# Lecture Notes: Reading Substitutions at a Nanobody Interface

Target, an ABM domain-containing protein from an Acidobacteriota bacterium: MTAVIALVWMFDVRPDMTHDFERFYGADGDWTALSRRSRSFLGSSFLKDIASSSRYLLVEYWGEMVVYEKHVASFEKAIEALQRERDRFVLRMDAVGVFNALDTPDRKGPTWSRRGG

Starting nanobody, numbered sequentially along the chain: EVQLVESGGGLVQPGGSLRLSCAASGVTSSNYAMGWFRQAPGKGREFVATHDIDNLLFRTNYADSVKGRFTISRDNAGNSVYLQMNSLRAEDTAVYYCLFNDGGFSRRAEDYDYWGQGTQVTVSS

Computed backbone of the complex, before any changes:
Amino acid sequence: MTAVIALVWMFDVRPDMTHDFERFYGADGDWTALSRRSRSFLGSSFLKDIASSSRYLLVEYWGEMVVYEKHVASFEKAIEALQRERDRFVLRMDAVGVFNALDTPDRKGPTWSRRGG
Amino acid sequence: EVQLVESGGGLVQPGGSLRLSCAASGVTSSNYAMGWFRQAPGKGREFVATHDIDNLLFRTNYADSVKGRFTISRDNAGNSVYLQMNSLRAEDTAVYYCLFNDGGFSRRAEDYDYWGQGTQVTVSS
Repeated sequence: MTAVIALVWMFDVRPDMTHDFERFYGADGDWTALSRRSRSFLGSSFLKDIASSSRYLLVEYWGEMVVYEKHVASFEKAIEALQRERDRFVLRMDAVGVFNALDTPDRKGPTWSRRGG
Repeated sequence: EVQLVESGGGLVQPGGSLRLSCAASGVTSSNYAMGWFRQAPGKGREFVATHDIDNLLFRTNYADSVKGRFTISRDNAGNSVYLQMNSLRAEDTAVYYCLFNDGGFSRRAEDYDYWGQGTQVTVSS
């Protein structure tokens, strides 16, 4: 079996367009909807920099590289259209790389139900 | 170090076409942007177009002022990009600078570490 892969991007976003950017890659966004067309898409981590309200990290998880490559080829025109939409929000975009997602210990999440506020 | 060799500028009449070329050597990154900014006399450097390699995606970006008239492309084998400039106008007159950035594109000139020498494009009747 091939290892799960992670694709990583970092963005500087126009300060007046962060709302649109967050929607685009969010759970209800058009980019996420396209990724979900593949059963190999395993989800994403969409992270906002605590120190900068306009800087973001996106990690997408896929079951294997060859399936991601086929997805990209199959949806080339749709991806191009979405990229043009996204680029209206973005000042800078760095493709950090493609990584094997290594096993990690289970994280104990915060007990969100424990204490309000 | 990345080195950029550019060519293709010149004098053309309004409505004419030019094709700029830029070849990069010394590239070690899997992800990077190449493209052009331009600088008209008395003005700052203005983003024109980029072609990016982006985690197995290819992406092009254009300034609004050139969309539909300019096309950026990349050769299959190498680290060369081309800017096909059609329907040229007087306001396209500028020095065109090839650029390279590890990781990806930016609309801000200060984010690019590698710049060509520039090539003059003059659109005049």

Structures and outcomes alike were computed: a model predicted each complex and scored its interface, and no experiment has tested any of them.

## 1. Positions 57 and 105

The first mutant combined two substitutions, L to W at position 57 and F to I at position 105. The modelled interface deteriorated sharply, so the starting design remained the current lead. In that design, binder L57 in CDR2 packed against target W31, V72 and I79. Binder F105 in CDR3 packed on target V90 and M93 and paired backbone to backbone with M93. The mutant could not be placed with confidence. The larger ring at 57 may have fitted poorly, but the two changes came together and neither can be blamed alone.

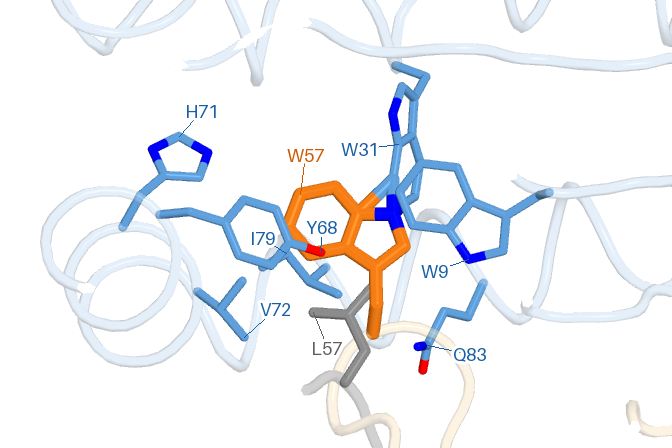
Close-up of L to W at position 57, with the old side chain in gray, the new one in orange and target residues, including W31, V72 and I79, in blue. Here and below, any dashes link polar atoms that lie close in one sampled model; the description keeps to bonds found in a majority of the models.

## 2. Position 55

This mutant carried one substitution in CDR2, N to K at position 55. Again the computed interface became far worse, and the lead did not change. The side chain of binder N55 had hydrogen-bonded to the backbone of target V8 and packed on W9, G97 and V98, while its own backbone hydrogen-bonded to Y68. With lysine, no reliable placement emerged. A likely reason is that lysine brought a positive charge to a spot whose packing partners are largely nonpolar.

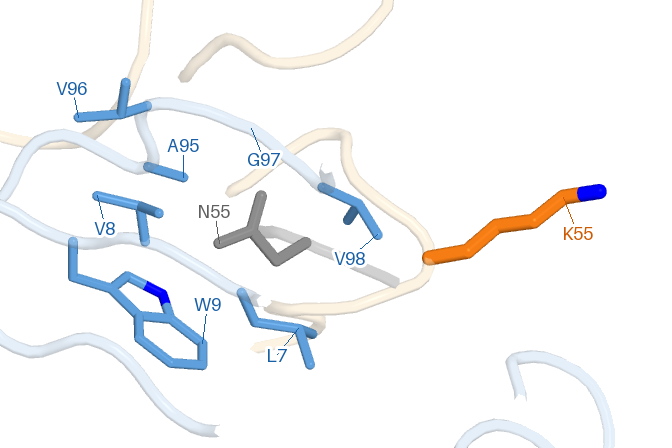
Close-up of N to K at position 55, laid onto the earlier design's pose, with target residues including V8, W9, G97 and V98.

## 3. Positions 55 and 104

Here N to L at position 55 was joined by G to D at position 104, in CDR3. The predicted interface deteriorated badly, and the starting design still led. Leucine cannot make the side-chain hydrogen bond that N55 made to the backbone of target V8. Binder G104 had only grazed target M93 and D94, and an aspartate there may have met repulsion from D94. Since the model gave no dependable pose, the share of each substitution stays unknown.

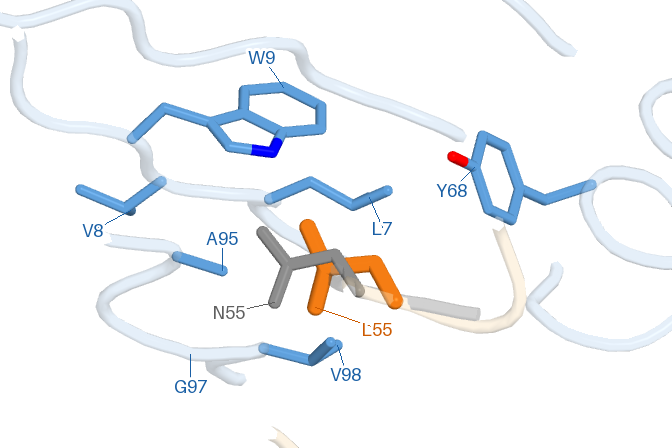
Close-up of N to L at position 55, with target residues including V8, W9, Y68 and G97.

## 4. Position 54

The next mutant changed D to L at position 54 in CDR2. The modelled interface improved greatly, and this design became the current lead. Binder D54 had hydrogen-bonded to target W9 and packed on W9 and A95. L54 packed on M93 and A95 instead, and its backbone hydrogen-bonded to W9. Nearby, binder L57 gained packing on W9, the backbone of F58 a hydrogen bond to Q83, and R59 packing on D87. There were losses too: N31 gave up its hydrogen bond to the backbone of A95, and N55 its packing on G97 and V98. The simplest inference is that a nonpolar side chain suits M93 and A95 better than a charged one.

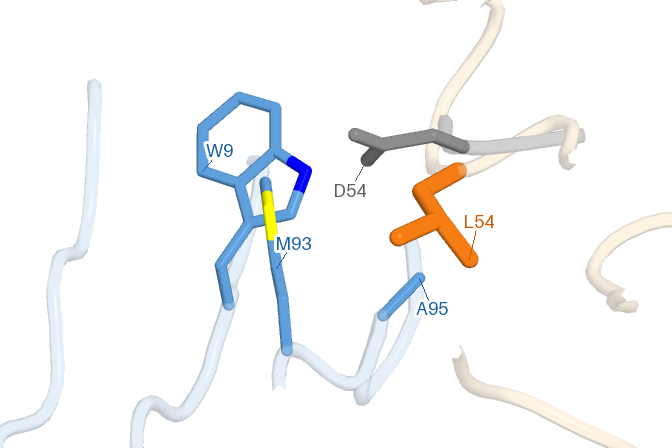
Close-up of D to L at position 54, with target residues W9, M93 and A95.

## 5. Positions 108 and 111

Two charged CDR3 residues were replaced at once: R to V at position 108 and D to G at position 111. The computed interface collapsed by comparison with the current lead, which was kept. Binder R108 had formed a salt bridge with target D12, though it also sat near the like charge of R92. Binder D111 had packed on R92 and formed a salt bridge with it. Neither new residue can form a salt bridge, which probably contributed, but the pair was not separated.

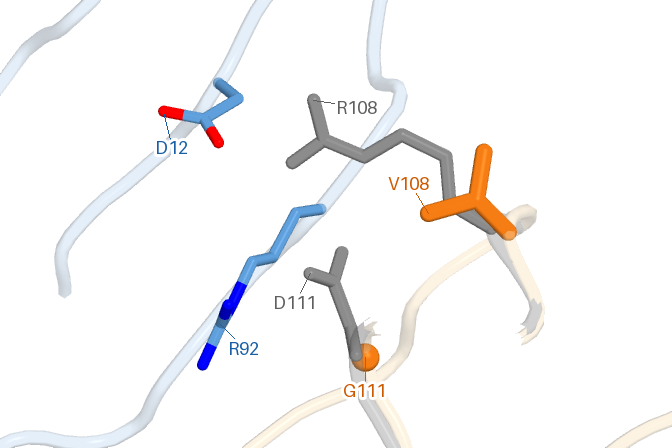
Close-up of R to V at position 108 and D to G at position 111, laid onto the earlier design's pose, with target residues D12 and R92.

## 6. Positions 56 and 57

This mutant trimmed two neighbours in CDR2, with L to A at position 56 and L to S at position 57. A steep deterioration was predicted, and the lead stood. Binder L56 had packed on target M65, Y68 and E69, and L57 on W9, W31 and V72. The replacements are smaller, and serine is also polar, so lost nonpolar packing is a reasonable explanation for the pair. Which position mattered more cannot be told.

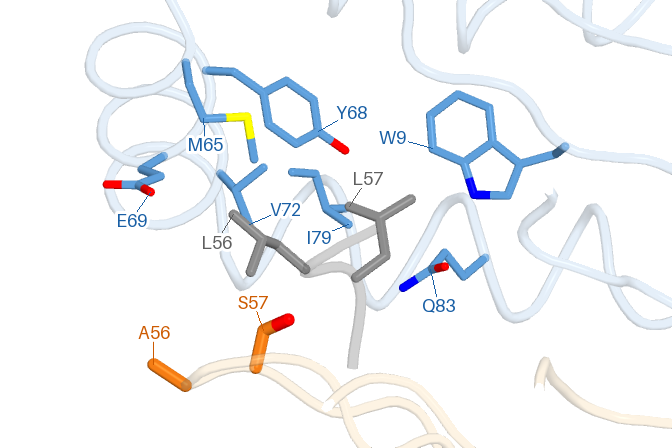
Close-up of L to A at position 56 and L to S at position 57, laid onto the earlier design's pose, with target residues including W9, M65, Y68 and V72.

## 7. Position 55 again

Position 55 returned with N to M. The modelled interface was essentially unchanged, and the current lead was retained. In the lead, the N55 side chain hydrogen-bonded to the backbone of target V8 and G97 and packed on L7 and W9. M55 lost those side-chain hydrogen bonds but packed more widely, on L7, W9, Y68, A95, G97 and V98. The backbone hydrogen bond to Y68 survived. Elsewhere, binder L54 gained packing on W9 while L56 lost M65. Broader nonpolar packing may have offset the missing hydrogen bonds.

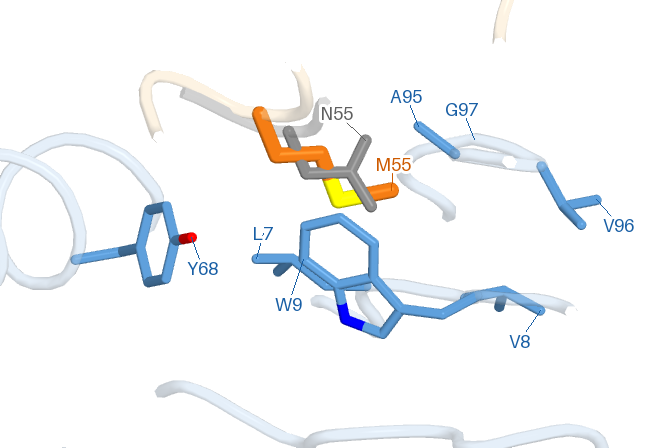
Close-up of N to M at position 55, with target residues including L7, V8, W9, Y68 and G97.

## 8. Position 105

A single substitution followed in CDR3, F to L at position 105. The predicted interface became much worse, and the lead was unchanged. The only contact recorded for binder F105 in the lead was backbone pairing with target M93, something leucine can also do in principle. The contacts therefore do not explain the size of the drop. They show only that exchanging the aromatic ring for a smaller nonpolar chain left the model without a trustworthy pose.

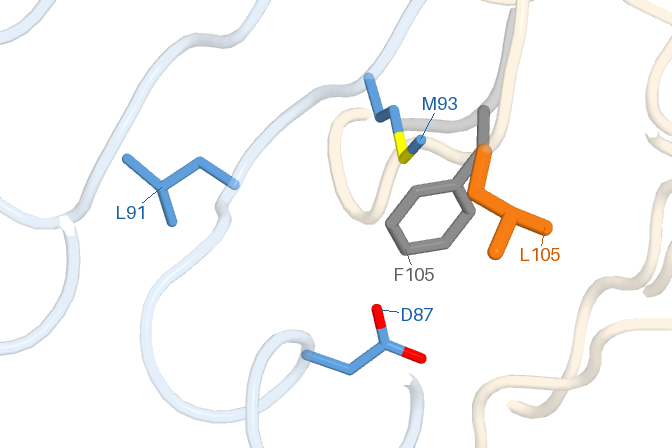
Close-up of F to L at position 105, laid onto the earlier design's pose, with target residues D87, L91 and M93.

## 9. Position 107

This mutant changed R to Q at position 107, also in CDR3. The computed interface deteriorated, though less drastically, and the lead stayed in place. Binder R107 had paired backbone to backbone with target L91 while its charge lay near that of R14. Q107 held no steady contact with the target, and binder R59 lost its packing on Q83. Removing a like charge was evidently not enough by itself, perhaps because glutamine is still polar and offers little to L91.

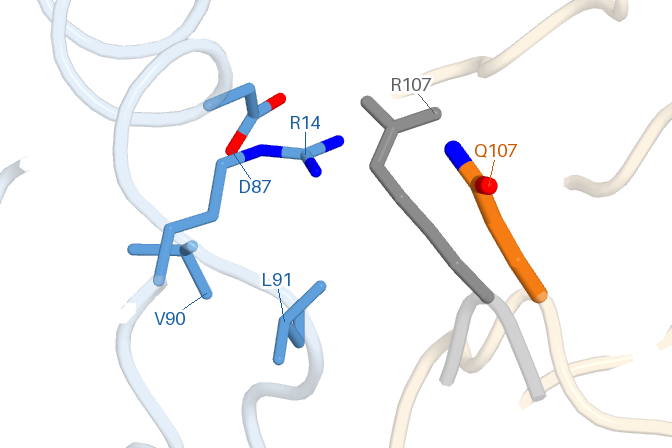
Close-up of R to Q at position 107, with target residues R14, D87, V90 and L91.

## 10. Position 107 again

At the same position, R to Y was modelled next. The interface improved, and this mutant became the current lead. Y107 kept the backbone pairing with target L91 and added packing on that residue, where R107 had sat near the like charge of R14. An aromatic side chain probably suits nonpolar L91 better than either arginine or glutamine.

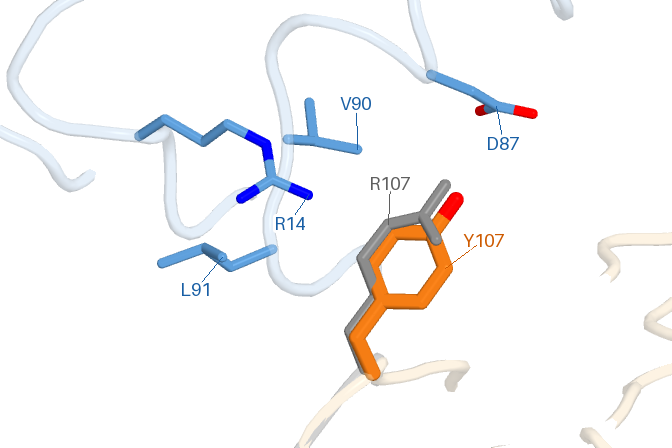
Close-up of R to Y at position 107, with target residues R14, D87, V90 and L91.

## 11. Positions 52 and 58

Two CDR2 substitutions arrived together: D to S at position 52 and F to Y at position 58. The predicted interface improved, and the mutant was carried forward as the current lead. Neither D52 nor S52 touched the target steadily, and position 58 kept its backbone hydrogen bond to target Q83. The gains appeared elsewhere: the N55 side chain hydrogen-bonded to the backbone of G97, R59 packed on R84, and N61 hydrogen-bonded to D87. The contacts at the changed positions do not explain the improvement, and it cannot be divided between them.

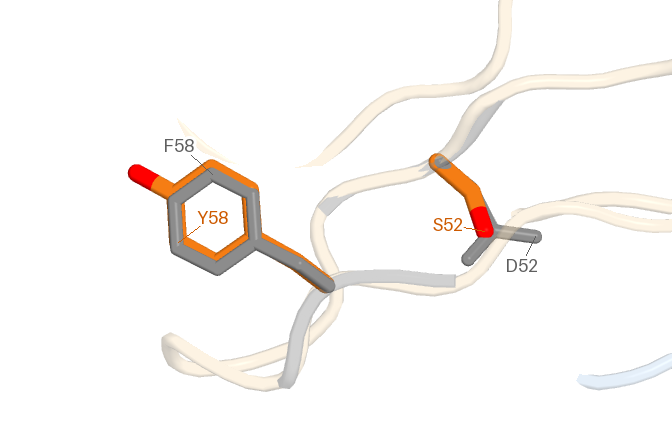
Close-up of D to S at position 52 and F to Y at position 58, with no target residue close enough to be drawn.

## 12. Position 104

G to A at position 104 was a minimal change in CDR3. The modelled interface held about level, so the lead was not replaced. The backbone of binder G104 had hydrogen-bonded to target D94, whereas A104 packed on D94. Binder F105 lost its packing on M93, but R59 and D111 were no longer close to the like charges of R86 and D12. These small shifts may have cancelled out.

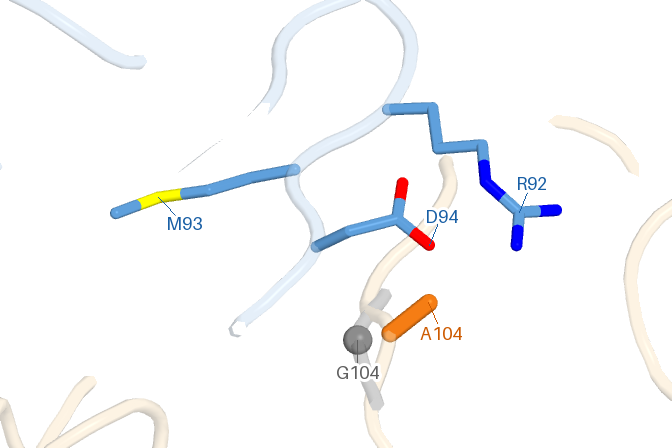
Close-up of G to A at position 104, with target residues R92, M93 and D94.

## 13. Positions 108 and 111 again

This mutant paired R to Y at position 108 with D to E at position 111. The computed interface deteriorated, and the current lead was kept. Binder R108 had packed on target D12 and L91 and formed a salt bridge with D12; Y108 packed only on L91. E111 preserved the salt bridge to R92 but not the packing. Binder G104 and S106 also lost hydrogen bonds, to D94 and to the backbone of L91. The missing charge pair with D12 is a plausible cause, though the substitutions were not tested apart.

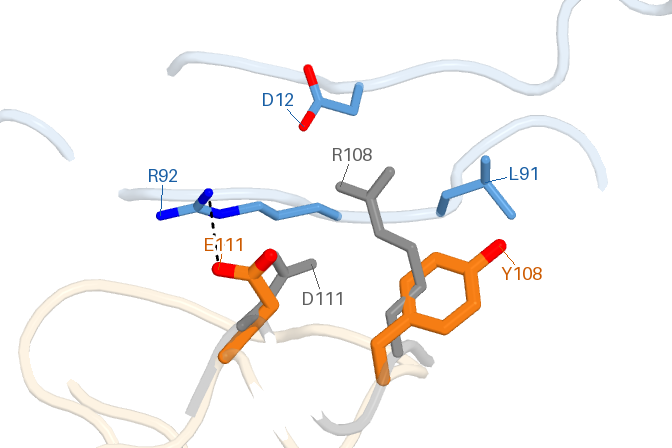
Close-up of R to Y at position 108 and D to E at position 111, with target residues D12, L91 and R92.

## 14. Position 56

L to Y at position 56 was tested alone. The predicted interface barely moved, and the lead remained. Both L56 and Y56 packed on target M65, Y68 and E69. The likely inference is that this CDR2 position accepts either a nonpolar or an aromatic side chain large enough to cover those residues.

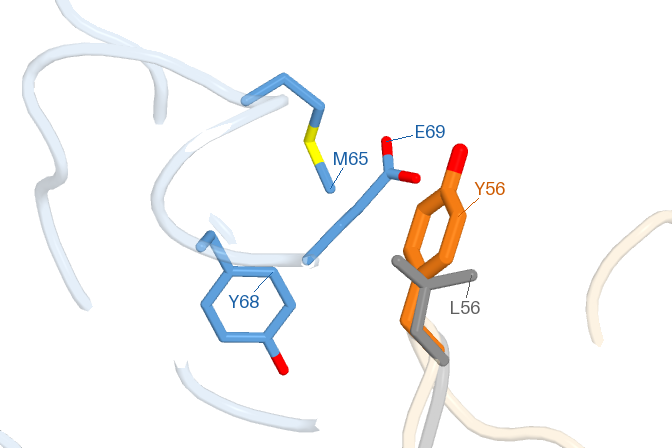
Close-up of L to Y at position 56, with target residues M65, Y68 and E69.

## 15. Position 55 once more

The substitution here was N to G at position 55. The modelled interface deteriorated, and the current lead was retained. Binder N55 had packed on target L7 and W9 and hydrogen-bonded to Y68 and to the backbone of V8 and G97; G55 made only marginal contact with A95. L54 also lost its backbone hydrogen bond to W9. New contacts from N31 to A95, L57 to Q83 and F105 to V90 did not compensate. Glycine has no side chain to replace what asparagine supplied.

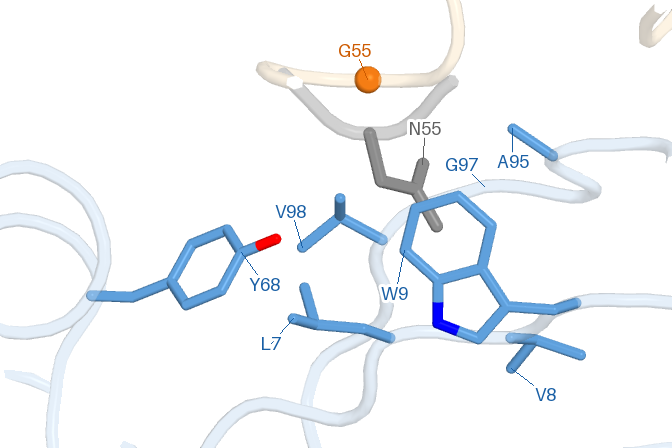
Close-up of N to G at position 55, with target residues including L7, V8, W9, Y68 and G97.

## The best design

The overall best was the mutant from section 11, which combined L54, Y107, S52 and Y58. Its modelled interface was far better than that of the starting design.

Final nanobody: EVQLVESGGGLVQPGGSLRLSCAASGVTSSNYAMGWFRQAPGKGREFVATHSILNLLYRTNYADSVKGRFTISRDNAGNSVYLQMNSLRAEDTAVYYCLFNDGGFSYRAEDYDYWGQGTQVTVSS

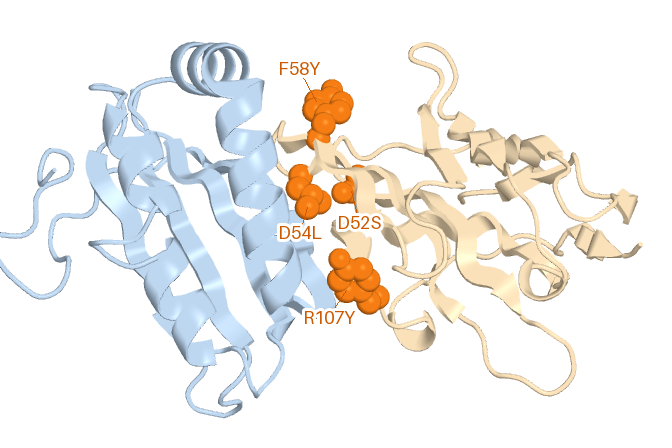
The whole final complex, with the target in pale blue, the binder in pale orange and the side chains that differ from the start as orange spheres.

## What this target wants from a binder

The predictions favor a nonpolar CDR2 surface against the target's W9, W31, M65, Y68 and V72. Leucine is preferred to aspartate at 54, and leucine or tyrosine serves at 56. Leucine was kept at 57, although its alternatives were tried only alongside other changes. Position 55 favors asparagine or methionine; lysine and glycine are best avoided, while leucine was never tested alone.

In CDR3, backbone pairing with target A95, M93 and L91 runs beneath the side chains. Phenylalanine is favored at 105, where leucine alone was much worse. Tyrosine is favored at 107, ahead of arginine and then glutamine. Glycine or alanine suits 104, and aspartate there remains a doubtful choice.

Charge appears useful where it meets its opposite: R108 with target D12, D111 with R92, and R59 with D87. The first two were only ever changed together, and R59 was never varied, so these are cautious preferences. S52 and Y58 are favored as a pair, without a clear reason from the contacts.